# Side-chain replacements in a nanobody against a phage tail assembly protein

The target is a phage tail assembly protein from Desulfovibrionaceae, or possibly one domain of it. The modelled site combines helices bearing acidic and hydrophobic side chains with strand and loop residues, several of them basic.

Target sequence: MRRTTTIILDNPLRVGGADVSELEMKEPTMAEEEDSMALAVDMGRGNVPLTNEMCMYSLLCRVPYEAIRTMTSADYEKLRRAYNGFVRPIGRAASRRNSGTPPKNSASCAGASSGSGASPAGEEAN

Starting nanobody (VHH) sequence: QVQLQESGGGLVQPGGSLRLSCAASGTNIALISLGWYRQAPGKERELVASISVAGSTNYAESVEGRFTISRDNVKNTLYLQMNSLKPEDTAMYYCRDDYDDSWGQGTQVTVSS

Predicted starting complex, target first:
Amino acid sequence: MRRTTTIILDNPLRVGGADVSELEMKEPTMAEEEDSMALAVDMGRGNVPLTNEMCMYSLLCRVPYEAIRTMTSADYEKLRRAYNGFVRPIGRAASRRNSGTPPKNSASCAGASSGSGASPAGEEAN
Amino acid sequence: QVQLQESGGGLVQPGGSLRLSCAASGTNIALISLGWYRQAPGKERELVASISVAGSTNYAESVEGRFTISRDNVKNTLYLQMNSLKPEDTAMYYCRDDYDDSWGQGTQVTVSS
């Protein structure tokens, strides 16, 4: 069973005719990661990092891509944080203390990667 | 929670056709990878056809050219059109959400003279 995390939005999204104020992101599988890249390629934007990210969050939250495009930057950043919480370095996540290494392996690729810095050497911890 | 329900199975003569349906609830089928699987008595469950989120389809060799997978995002329903049915196609047919490993209950297809 996959872990999930809930994201509380400051600005509701319109999904399927309903306003949604919370999203649930599932811990990614490699299938979803791969398929998100295939979606971006199908849109003609496979070389656009942000499009690849939005496709991924669309699949992980089960929310249409176009709805993701309507998010404010602040709410969108909450999705990035939730995703980064799933890909922590193994040592830290497993012991909860952190141990983490530079996790976000493609963090630098994501740009302002939050975890680039590799969080607390020990942090439980954010 | 994803819920999947198959229908459309039945008894048909060799050479006949059936269309199976899998109604989904609790998720948007446009955002998941879906497949049809089948299991004949005493055999392992096997993939029959799959469709990716981008719309790419894949078929088992034994059904290619005879079966067609498709989906209707408005009805949130996955389909399998089965033509030129053979006795070897007799099995319980299941739909599956390949991301969450969720299965329907299945619908029986029996091809016999």
């Amino acid at each position: 069973m996959r872990r999930t995390t809930t994201i509380i939005l400051d600005n509701p999204l319109r999904v399927g005719g309903a306003d949604v104020s919370e999203l649930e992101m599932k811990e990614p599988t490699m299938a979803e990661e791969e398929d998100s890249m295939a979606l971006a390629v199908d849109m003609g934007r496979g070389n656009v990092p942000l499009t690849n990210e939005m496709c991924m969050y669309s699949l992980l939250c089960r929310v249409p891509y176009e709805a993701i495009r309507t998010m404010t930057s602040a709410d969108y950043e909450k999705l990035r944080r939730a995703y980064n919480g799933f890909v922590r370095p193994i040592g830290r996540a497993a012991s909860r203390r952190n141990s983490g290494t530079p996790p976000k392996n493609s963090a630098s690729c994501a740009g302002a990667s939050s975890g680039s810095g590799a969080s607390p050497a020990g942090e439980e911890a954010n | 929670q994803v819920q999947l329900q198959e229908s459309g199975g039945g008894l048909v003569q060799p050479g006949g056709s059936l269309r199976l349906s899998c109604a989904a609830s609790g998720t948007n089928i446009a955002l998941i990878s879906l497949g049809w699987y089948r299991q004949a008595p005493g055999k392992e469950r096997e993939l029959v056809a799959s469709i990716s989120v981008a719309g790419s389809t894949n078929y088992a060799e034994s059904v290619e050219g005879r079966f067609t997978i498709s989906r209707d995002n408005v009805k949130n329903t996955l389909y399998l059109q089965m033509n030129s049915l053979k006795p070897e196609d007799t099995a319980m047919y299941y739909c599956r959400d390949d991301y969450d490993d969720s299965w329907g209950q299945g619908t029986q297809v029996t091809v016999s003279s």

All structures and outcomes here are computed predictions, plausible but untested by experiment. Residues are numbered sequentially along each chain, without an antibody numbering scheme. Each step alters the reference, meaning the best binder so far, and is compared with it.

## Contacts across the three binding loops

Step 1 changes leucine 31 to glutamate and valine 53 to leucine. Leu31, in CDR1, rests against target Leu59, Arg62, Val63 and Pro64, and Val53, in CDR2, against target Asp35, Leu39 and Leu59. This pair is predicted to worsen binding greatly. The variant cannot be placed reliably, possibly because a charge enters a largely hydrophobic patch.

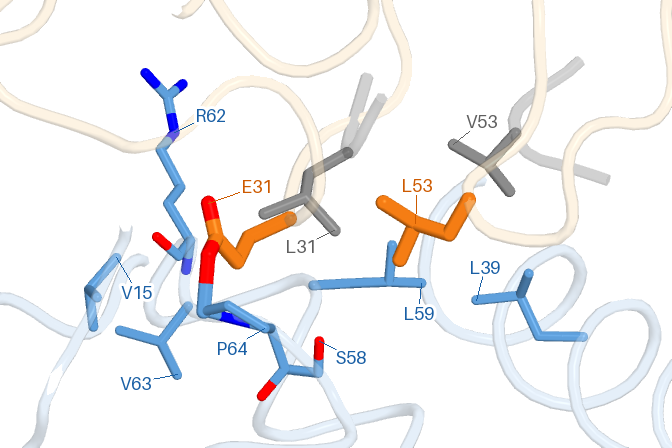
Leucine 31 to glutamate and valine 53 to leucine, with old side chains gray, new ones orange, and target residues including Leu39, Leu59 and Pro64 blue. Throughout, dashed lines are the polar contacts of just the one model drawn; the text follows the consensus of the predictions, so the two can differ.

Step 2 alters the same contacts, with leucine 31 to serine and valine 53 to isoleucine. Once both are in the sequence, predicted affinity is far lower. No dependable binding geometry emerges. Serine may be too small and polar for the patch, although its effect cannot be separated from that of isoleucine.

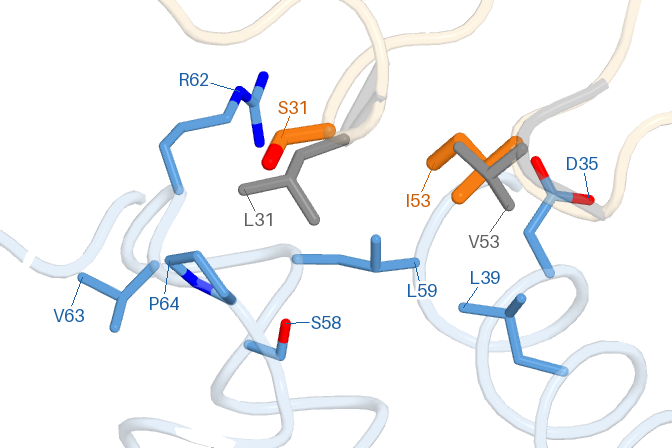
Leucine 31 to serine and valine 53 to isoleucine, overlaid on the earlier pose near target Leu39, Leu59 and Pro64.

Step 3 changes threonine 27 to glutamine and aspartate 100 to glutamine. Thr27 grazes target Arg62, while Asp100, in CDR3, forms salt bridges with target Arg2, Lys26 and Arg62. Should these replacements be adopted, the target is expected to be held far more weakly. The binder's placement becomes uncertain, plausibly because a neutral amide cannot balance the basic cluster.

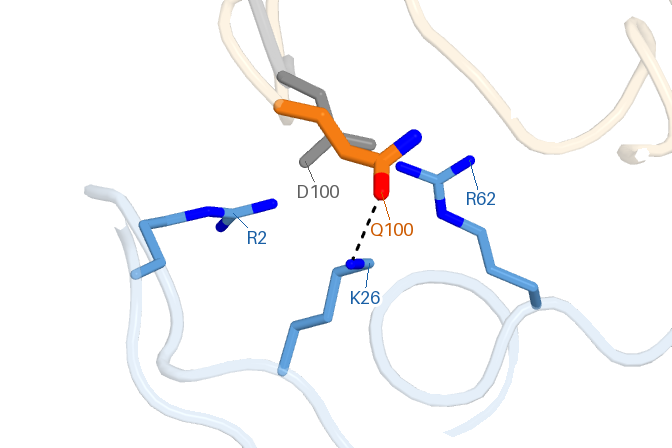
Aspartate 100 to glutamine beside target Arg2, Lys26 and Arg62.

Step 4 combines leucine 31 to isoleucine, at the hydrophobic patch, with tyrosine 99 to leucine. Tyr99 lies against target Ala31, Glu32 and Asp35 and hydrogen-bonds to Asp35. According to the structural model, the pair sharply decreases binding. No convincing arrangement results. Leucine cannot supply the tyrosine's hydrogen bond, and isoleucine branches closer to the backbone, so either could contribute.

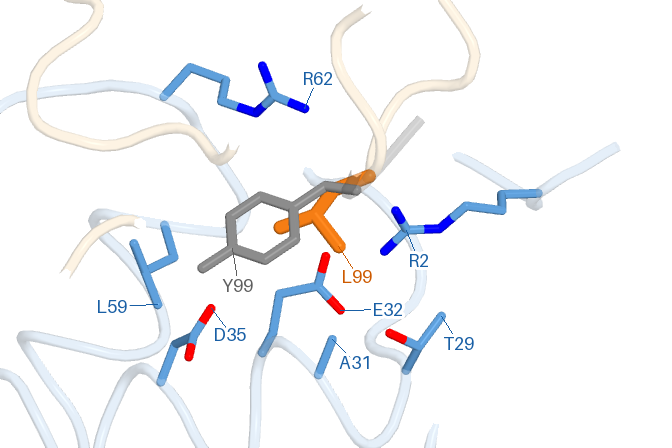
Tyrosine 99 to leucine near target Ala31, Glu32 and Asp35.

## The edges of the interface

Step 5 concerns binder Asn58, a CDR2 residue with no persistent target contact. Consider asparagine 58 to lysine, which is predicted to leave binding about the same. Lysine also stays clear of the target, which probably explains the result, and it is not retained.

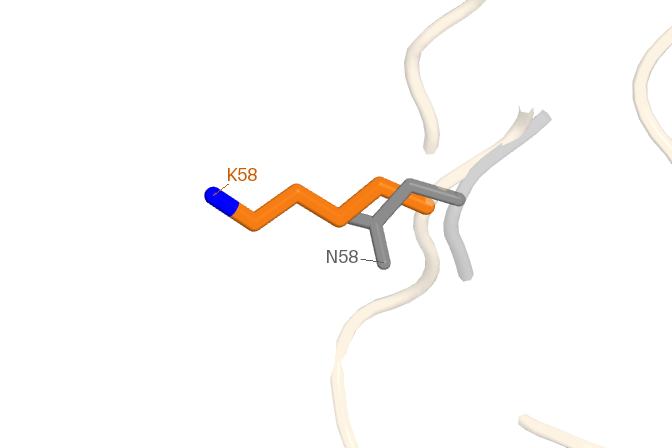
Asparagine 58 to lysine, with no target residue near enough to draw.

Step 6 changes asparagine 28 to phenylalanine in CDR1, where Asn28 only brushes target Pro64. Once phenylalanine is present, predicted affinity is higher, and this design becomes the reference. The ring lies against target Val15 and Pro64, and binder Asp97 gains a salt bridge to target Arg62. Covering more nonpolar surface is a likely source of the gain.

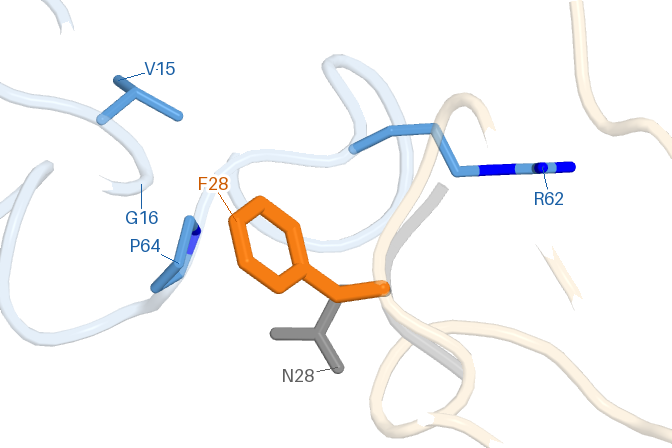
Asparagine 28 to phenylalanine near target Val15, Gly16 and Pro64, with the old binder overlaid on the new pose.

Step 7 changes alanine 54 to glycine and aspartate 97 to glutamate. Ala54 sits against target Ala38, and Asp97 pairs with target Arg62. Should both be adopted, the modelled hold on the target is weaker. The binder shifts, leaving Gly54 skimming target Leu39 and Asp42, and Glu97 in marginal contact with Arg62. The missing methyl group or the longer acid may spoil the fit.

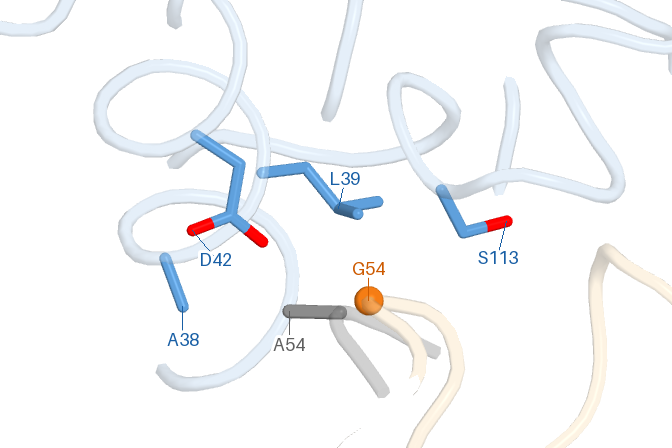
Alanine 54 to glycine near target Ala38, Leu39 and Asp42.

## The hydrophobic patch and its charged neighbours

Step 8 changes leucine 31 to tyrosine and serine 33 to alanine. Leu31 occupies its patch around target Leu59 and Pro64, and Ser33 lightly meets target Asp35. According to the model, binding decreases greatly. Ala33 keeps that light contact, but the binder moves, Tyr31 reaches only target Arg62 and Val63, and binder Phe28 leaves target Val15 and Pro64. Tyrosine may be too bulky here.

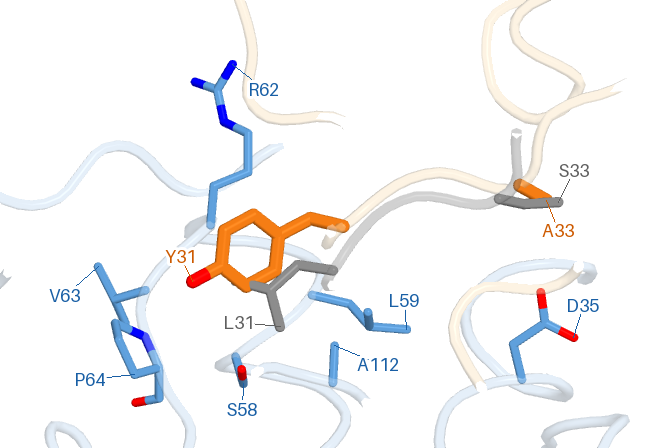
Leucine 31 to tyrosine and serine 33 to alanine near target Asp35, Arg62 and Val63.

Step 9 involves binder Leu31 on the same patch and Ala54 against target Ala38. Consider leucine 31 to glutamate with alanine 54 to lysine, a pair predicted to worsen binding severely. The model finds no trustworthy placement. Both replacements put charges at nonpolar contacts, where shedding water is probably costly.

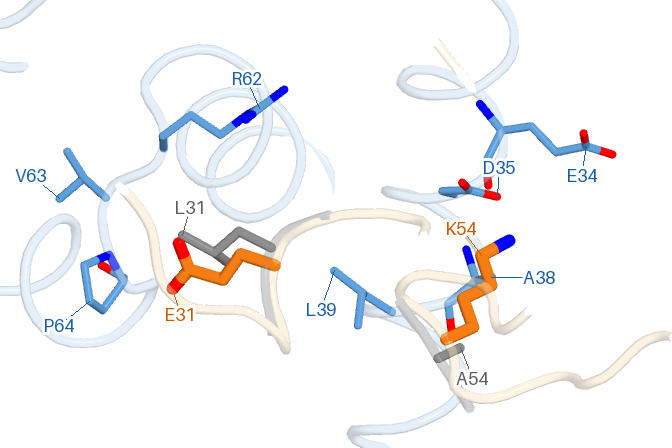
Leucine 31 to glutamate and alanine 54 to lysine, overlaid on the earlier pose near target Ala38, Leu39 and Pro64.

Step 10 changes only aspartate 100 to isoleucine, replacing the partner of target Arg2, Lys26 and Arg62. Once isoleucine is in place, computed affinity is far lower. The complex has no well-defined geometry, which suggests that charge pairing here helps to anchor the binder.

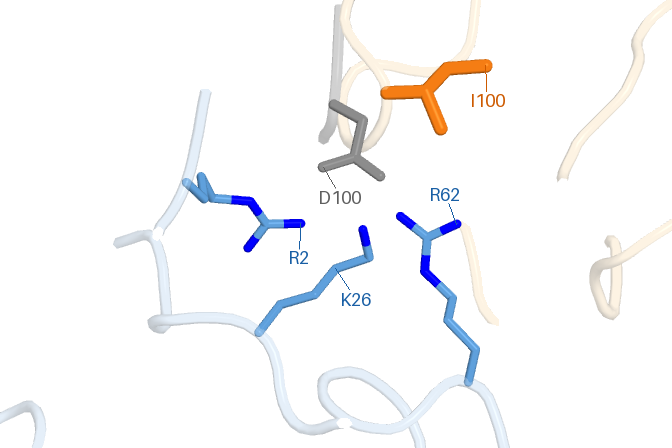
Aspartate 100 to isoleucine, overlaid on the earlier pose beside target Arg2, Lys26 and Arg62.

Step 11 changes serine 52 to arginine and valine 53 to proline. Ser52 has no lasting contact, whereas Val53 meets target Asp35, Leu39 and Leu59. With both adopted, the target is predicted to be held more tightly, and the pair joins the reference. Arg52 forms a salt bridge with target Asp35, Pro53 keeps the valine's partners, and binder Ala54 now also reaches target Leu39. The added charge pair, a stiffer loop or both may be responsible.

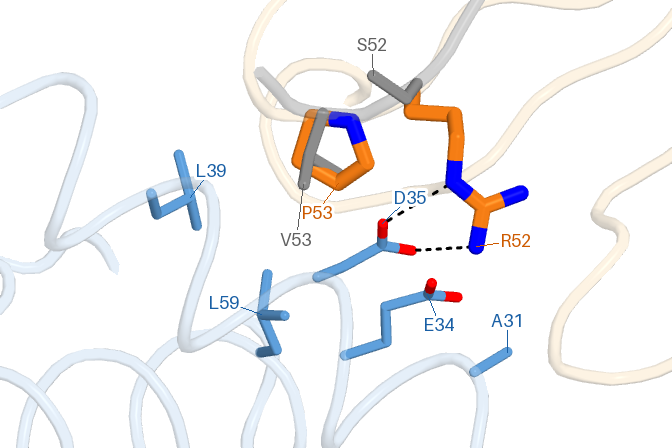
Serine 52 to arginine and valine 53 to proline near target Asp35, Leu39 and Leu59.

## CDR3 and the charged surface

Step 12 changes aspartate 100 to methionine, again at the salt bridges to target Arg2, Lys26 and Arg62. According to the structural model, this greatly decreases binding. Methionine makes no sustained contact, so a flexible hydrophobic chain seems no more able than a branched one to stand in for the carboxylate.

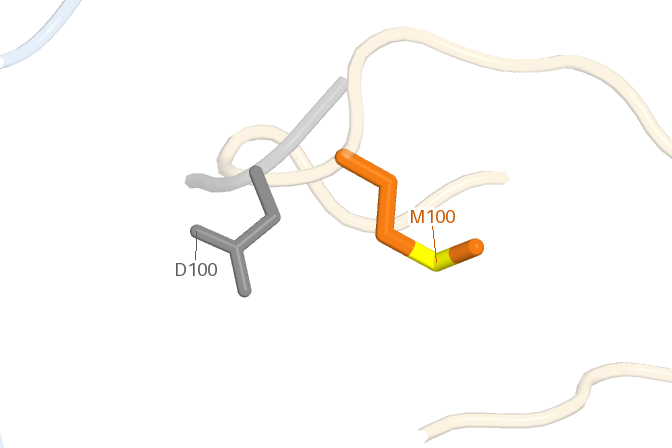
Aspartate 100 to methionine, with the old binder overlaid on the new pose and no target residue within drawing range.

Step 13 turns to binder Asp97, which pairs with target Arg62. Consider aspartate 97 to serine, which is expected to make binding much worse. Serine loses touch with the target and the binder shifts. Its Tyr99 gives up target Glu32 and the Asp35 hydrogen bond for Lys26 and Arg62, and its Asp100 loses the bridge to target Arg2. Aspartate may therefore help to position CDR3, beyond making a salt bridge itself.

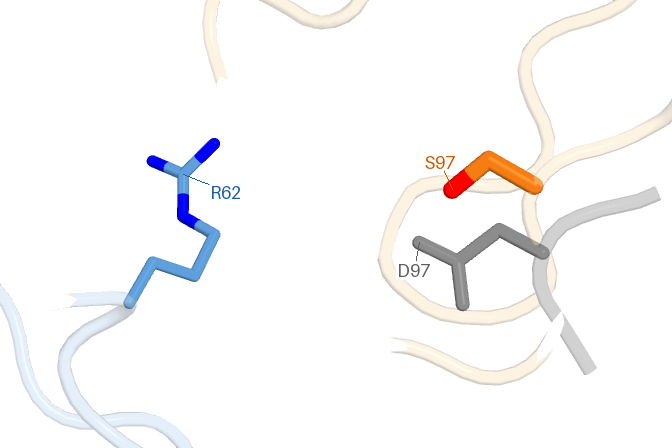
Aspartate 97 to serine beside target Arg62.

Step 14 changes tyrosine 99 to tryptophan. Tyr99 contacts target Ala31 and Glu32 and hydrogen-bonds to Asp35. Once tryptophan is in the sequence, predicted affinity is far lower. Trp99 meets target Lys26, Glu32, Leu60 and Arg62, with a backbone hydrogen bond to Lys26, but the Asp35 bond is gone. Binder Asp100 also loses target Arg2, and binder Pro53 loses target Leu39. The larger ring apparently disrupts more than it adds.

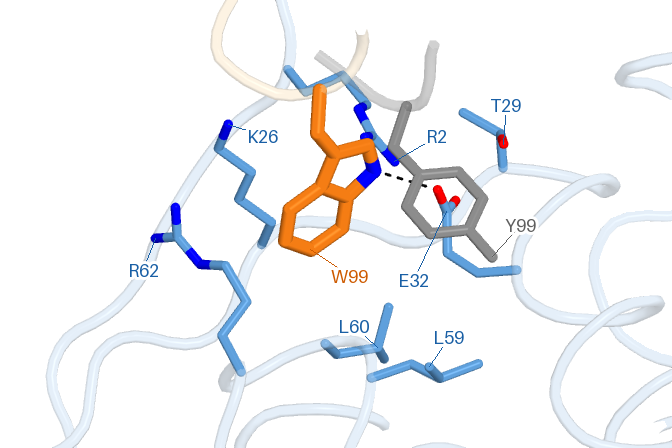
Tyrosine 99 to tryptophan near target Lys26, Glu32, Leu60 and Arg62.

## CDR1 and the surface around target Arg62

Step 15 changes phenylalanine 28 to glutamine and alanine 54 to glycine. Phe28 covers target Val15, Gly16 and Pro64, and Ala54 meets target Ala38 and Leu39. Should both be adopted, a far weaker hold is predicted. Gln28 retains only Pro64, Gly54 just grazes target Leu39 and Asp42, and binder Pro53 parts from Leu39. Loss of nonpolar surface at either position could explain the decline.

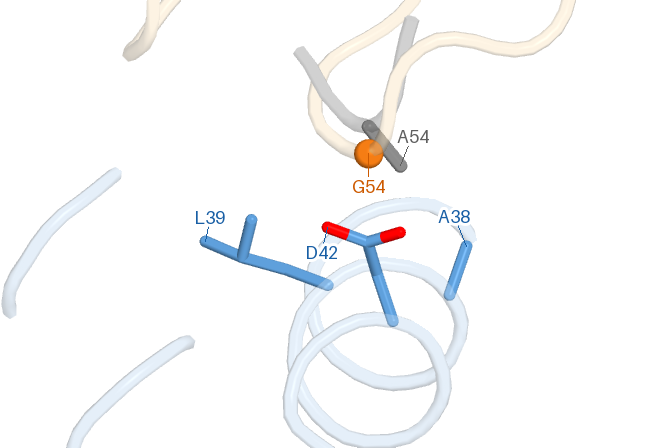
Alanine 54 to glycine beside target Ala38, Leu39 and Asp42.

Step 16 changes phenylalanine 28 to methionine, at the same contact with target Val15, Gly16 and Pro64. According to the model, binding is essentially unaffected, and the reference keeps phenylalanine. Methionine contacts only Pro64, as glutamine does, suggesting that hydrophobic character there matters more than reaching Val15 and Gly16.

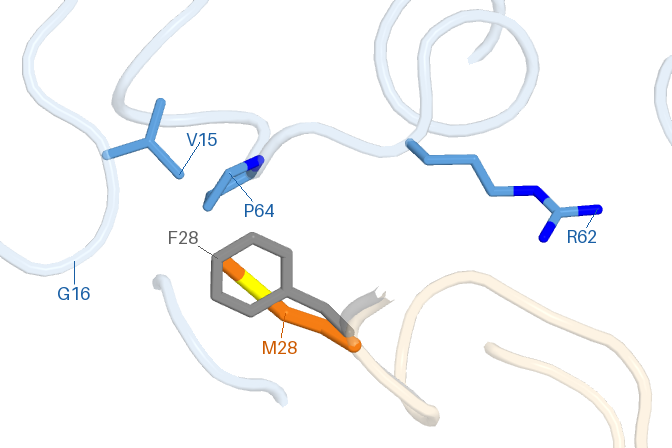
Phenylalanine 28 to methionine near target Val15, Gly16 and Pro64.

Step 17 involves binder Ile32, which leans on target Arg62, and Ser33, which brushes target Asp35. Consider isoleucine 32 to leucine with serine 33 to alanine, a pair predicted to improve binding and carried into the reference. Both positions keep their contacts, while binder Asp97 loses its salt bridge to Arg62, so the contacts do not explain the gain. That bridge appears dispensable here, and the tolerance of Ala33 points to Tyr31 as the likelier problem in step 8.

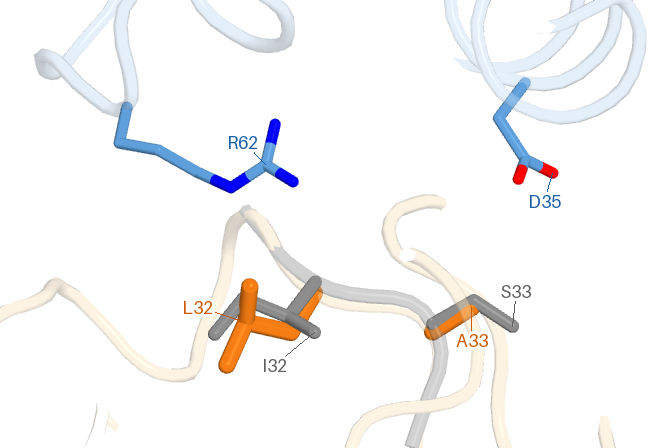
Isoleucine 32 to leucine and serine 33 to alanine beside target Asp35 and Arg62.

Step 18 changes threonine 27 to alanine and aspartate 100 to alanine. Thr27 skims target Arg62, and Asp100 bridges the basic cluster. Once both alanines are present, expected affinity is far lower. Ala27 still skims Arg62, but Ala100 scarcely reaches target Lys26 and Arg62. Binder Leu31 and Leu32 lose target Pro64 and Arg62, respectively. Given steps 10 and 12, the missing charge is the probable cause.

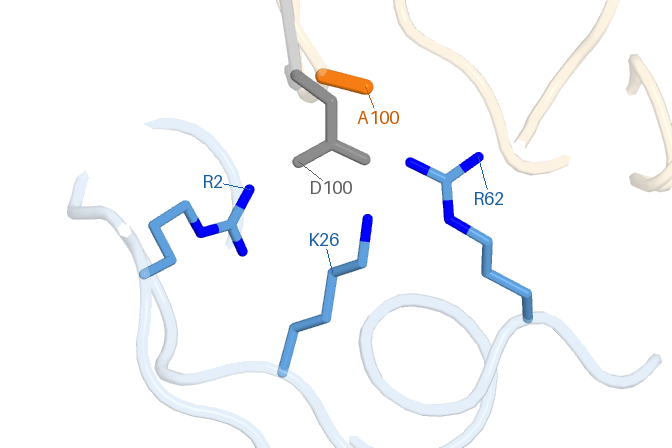
Aspartate 100 to alanine beside target Arg2, Lys26 and Arg62.

Step 19 alters the same contacts with threonine 27 to serine and aspartate 100 to histidine. Should these be adopted, the target is predicted to be held much more weakly. Ser27 stays in faint contact with target Arg62, while His100 lies against target Lys26 and Arg62 and hydrogen-bonds to the latter. Binder Tyr99 gains a backbone hydrogen bond to target Arg2, but binder Phe28, Leu31 and Tyr99 each lose some packing. Hydrogen bonds seem a poor substitute for the negative charge.

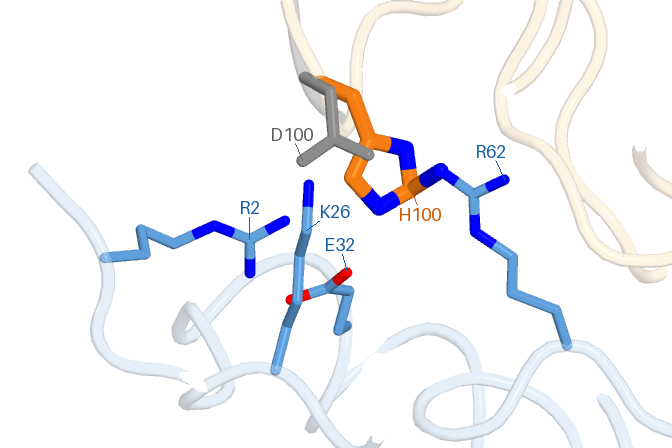
Aspartate 100 to histidine near target Arg2, Lys26, Glu32 and Arg62.

## The interface as a whole

The best design is that of step 17, which is predicted to bind far better than the starting nanobody. It carries the replacements Phe28, Leu32, Ala33, Arg52 and Pro53, and its interface is modelled with confidence.

Final sequence: QVQLQESGGGLVQPGGSLRLSCAASGTFIALLALGWYRQAPGKERELVASIRPAGSTNYAESVEGRFTISRDNVKNTLYLQMNSLKPEDTAMYYCRDDYDDSWGQGTQVTVSS

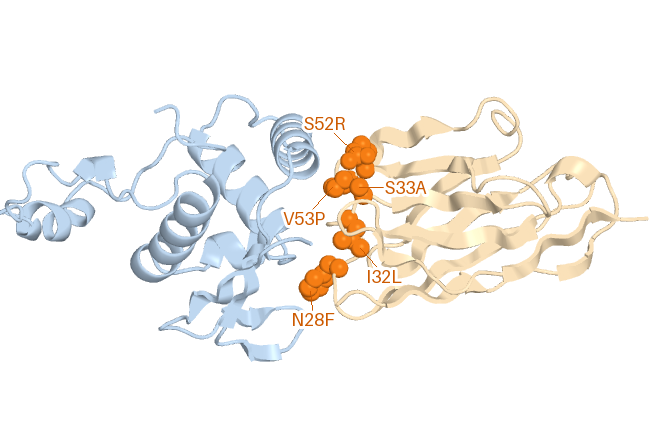
The final complex, with the target pale blue, the binder pale orange and side chains that differ from the start as orange spheres.

The predictions most clearly favor keeping binder Asp100 against target Arg2, Lys26 and Arg62, binder Tyr99 hydrogen-bonded to target Asp35, and binder Asp97, perhaps for the shape of CDR3. In CDR1 they favor leucine at 31, between target Leu59 and Pro64, and a large hydrophobic residue at 28, either phenylalanine or methionine. Binder Leu32 with Ala33 is supported as a pair, as is Arg52 with Pro53, which brings a positive charge to target Asp35 and a compact ring to target Leu39 and Leu59. Alanine at binder position 54 appears to suit target Ala38 and Leu39.

The predictions argue against uncharged side chains at binder position 100, serine at 97 and tryptophan at 99. On the less direct evidence of paired replacements, they also disfavor polar, bulky or differently branched residues at 31, glycine or lysine at 54, glutamate at 97 and leucine at 99.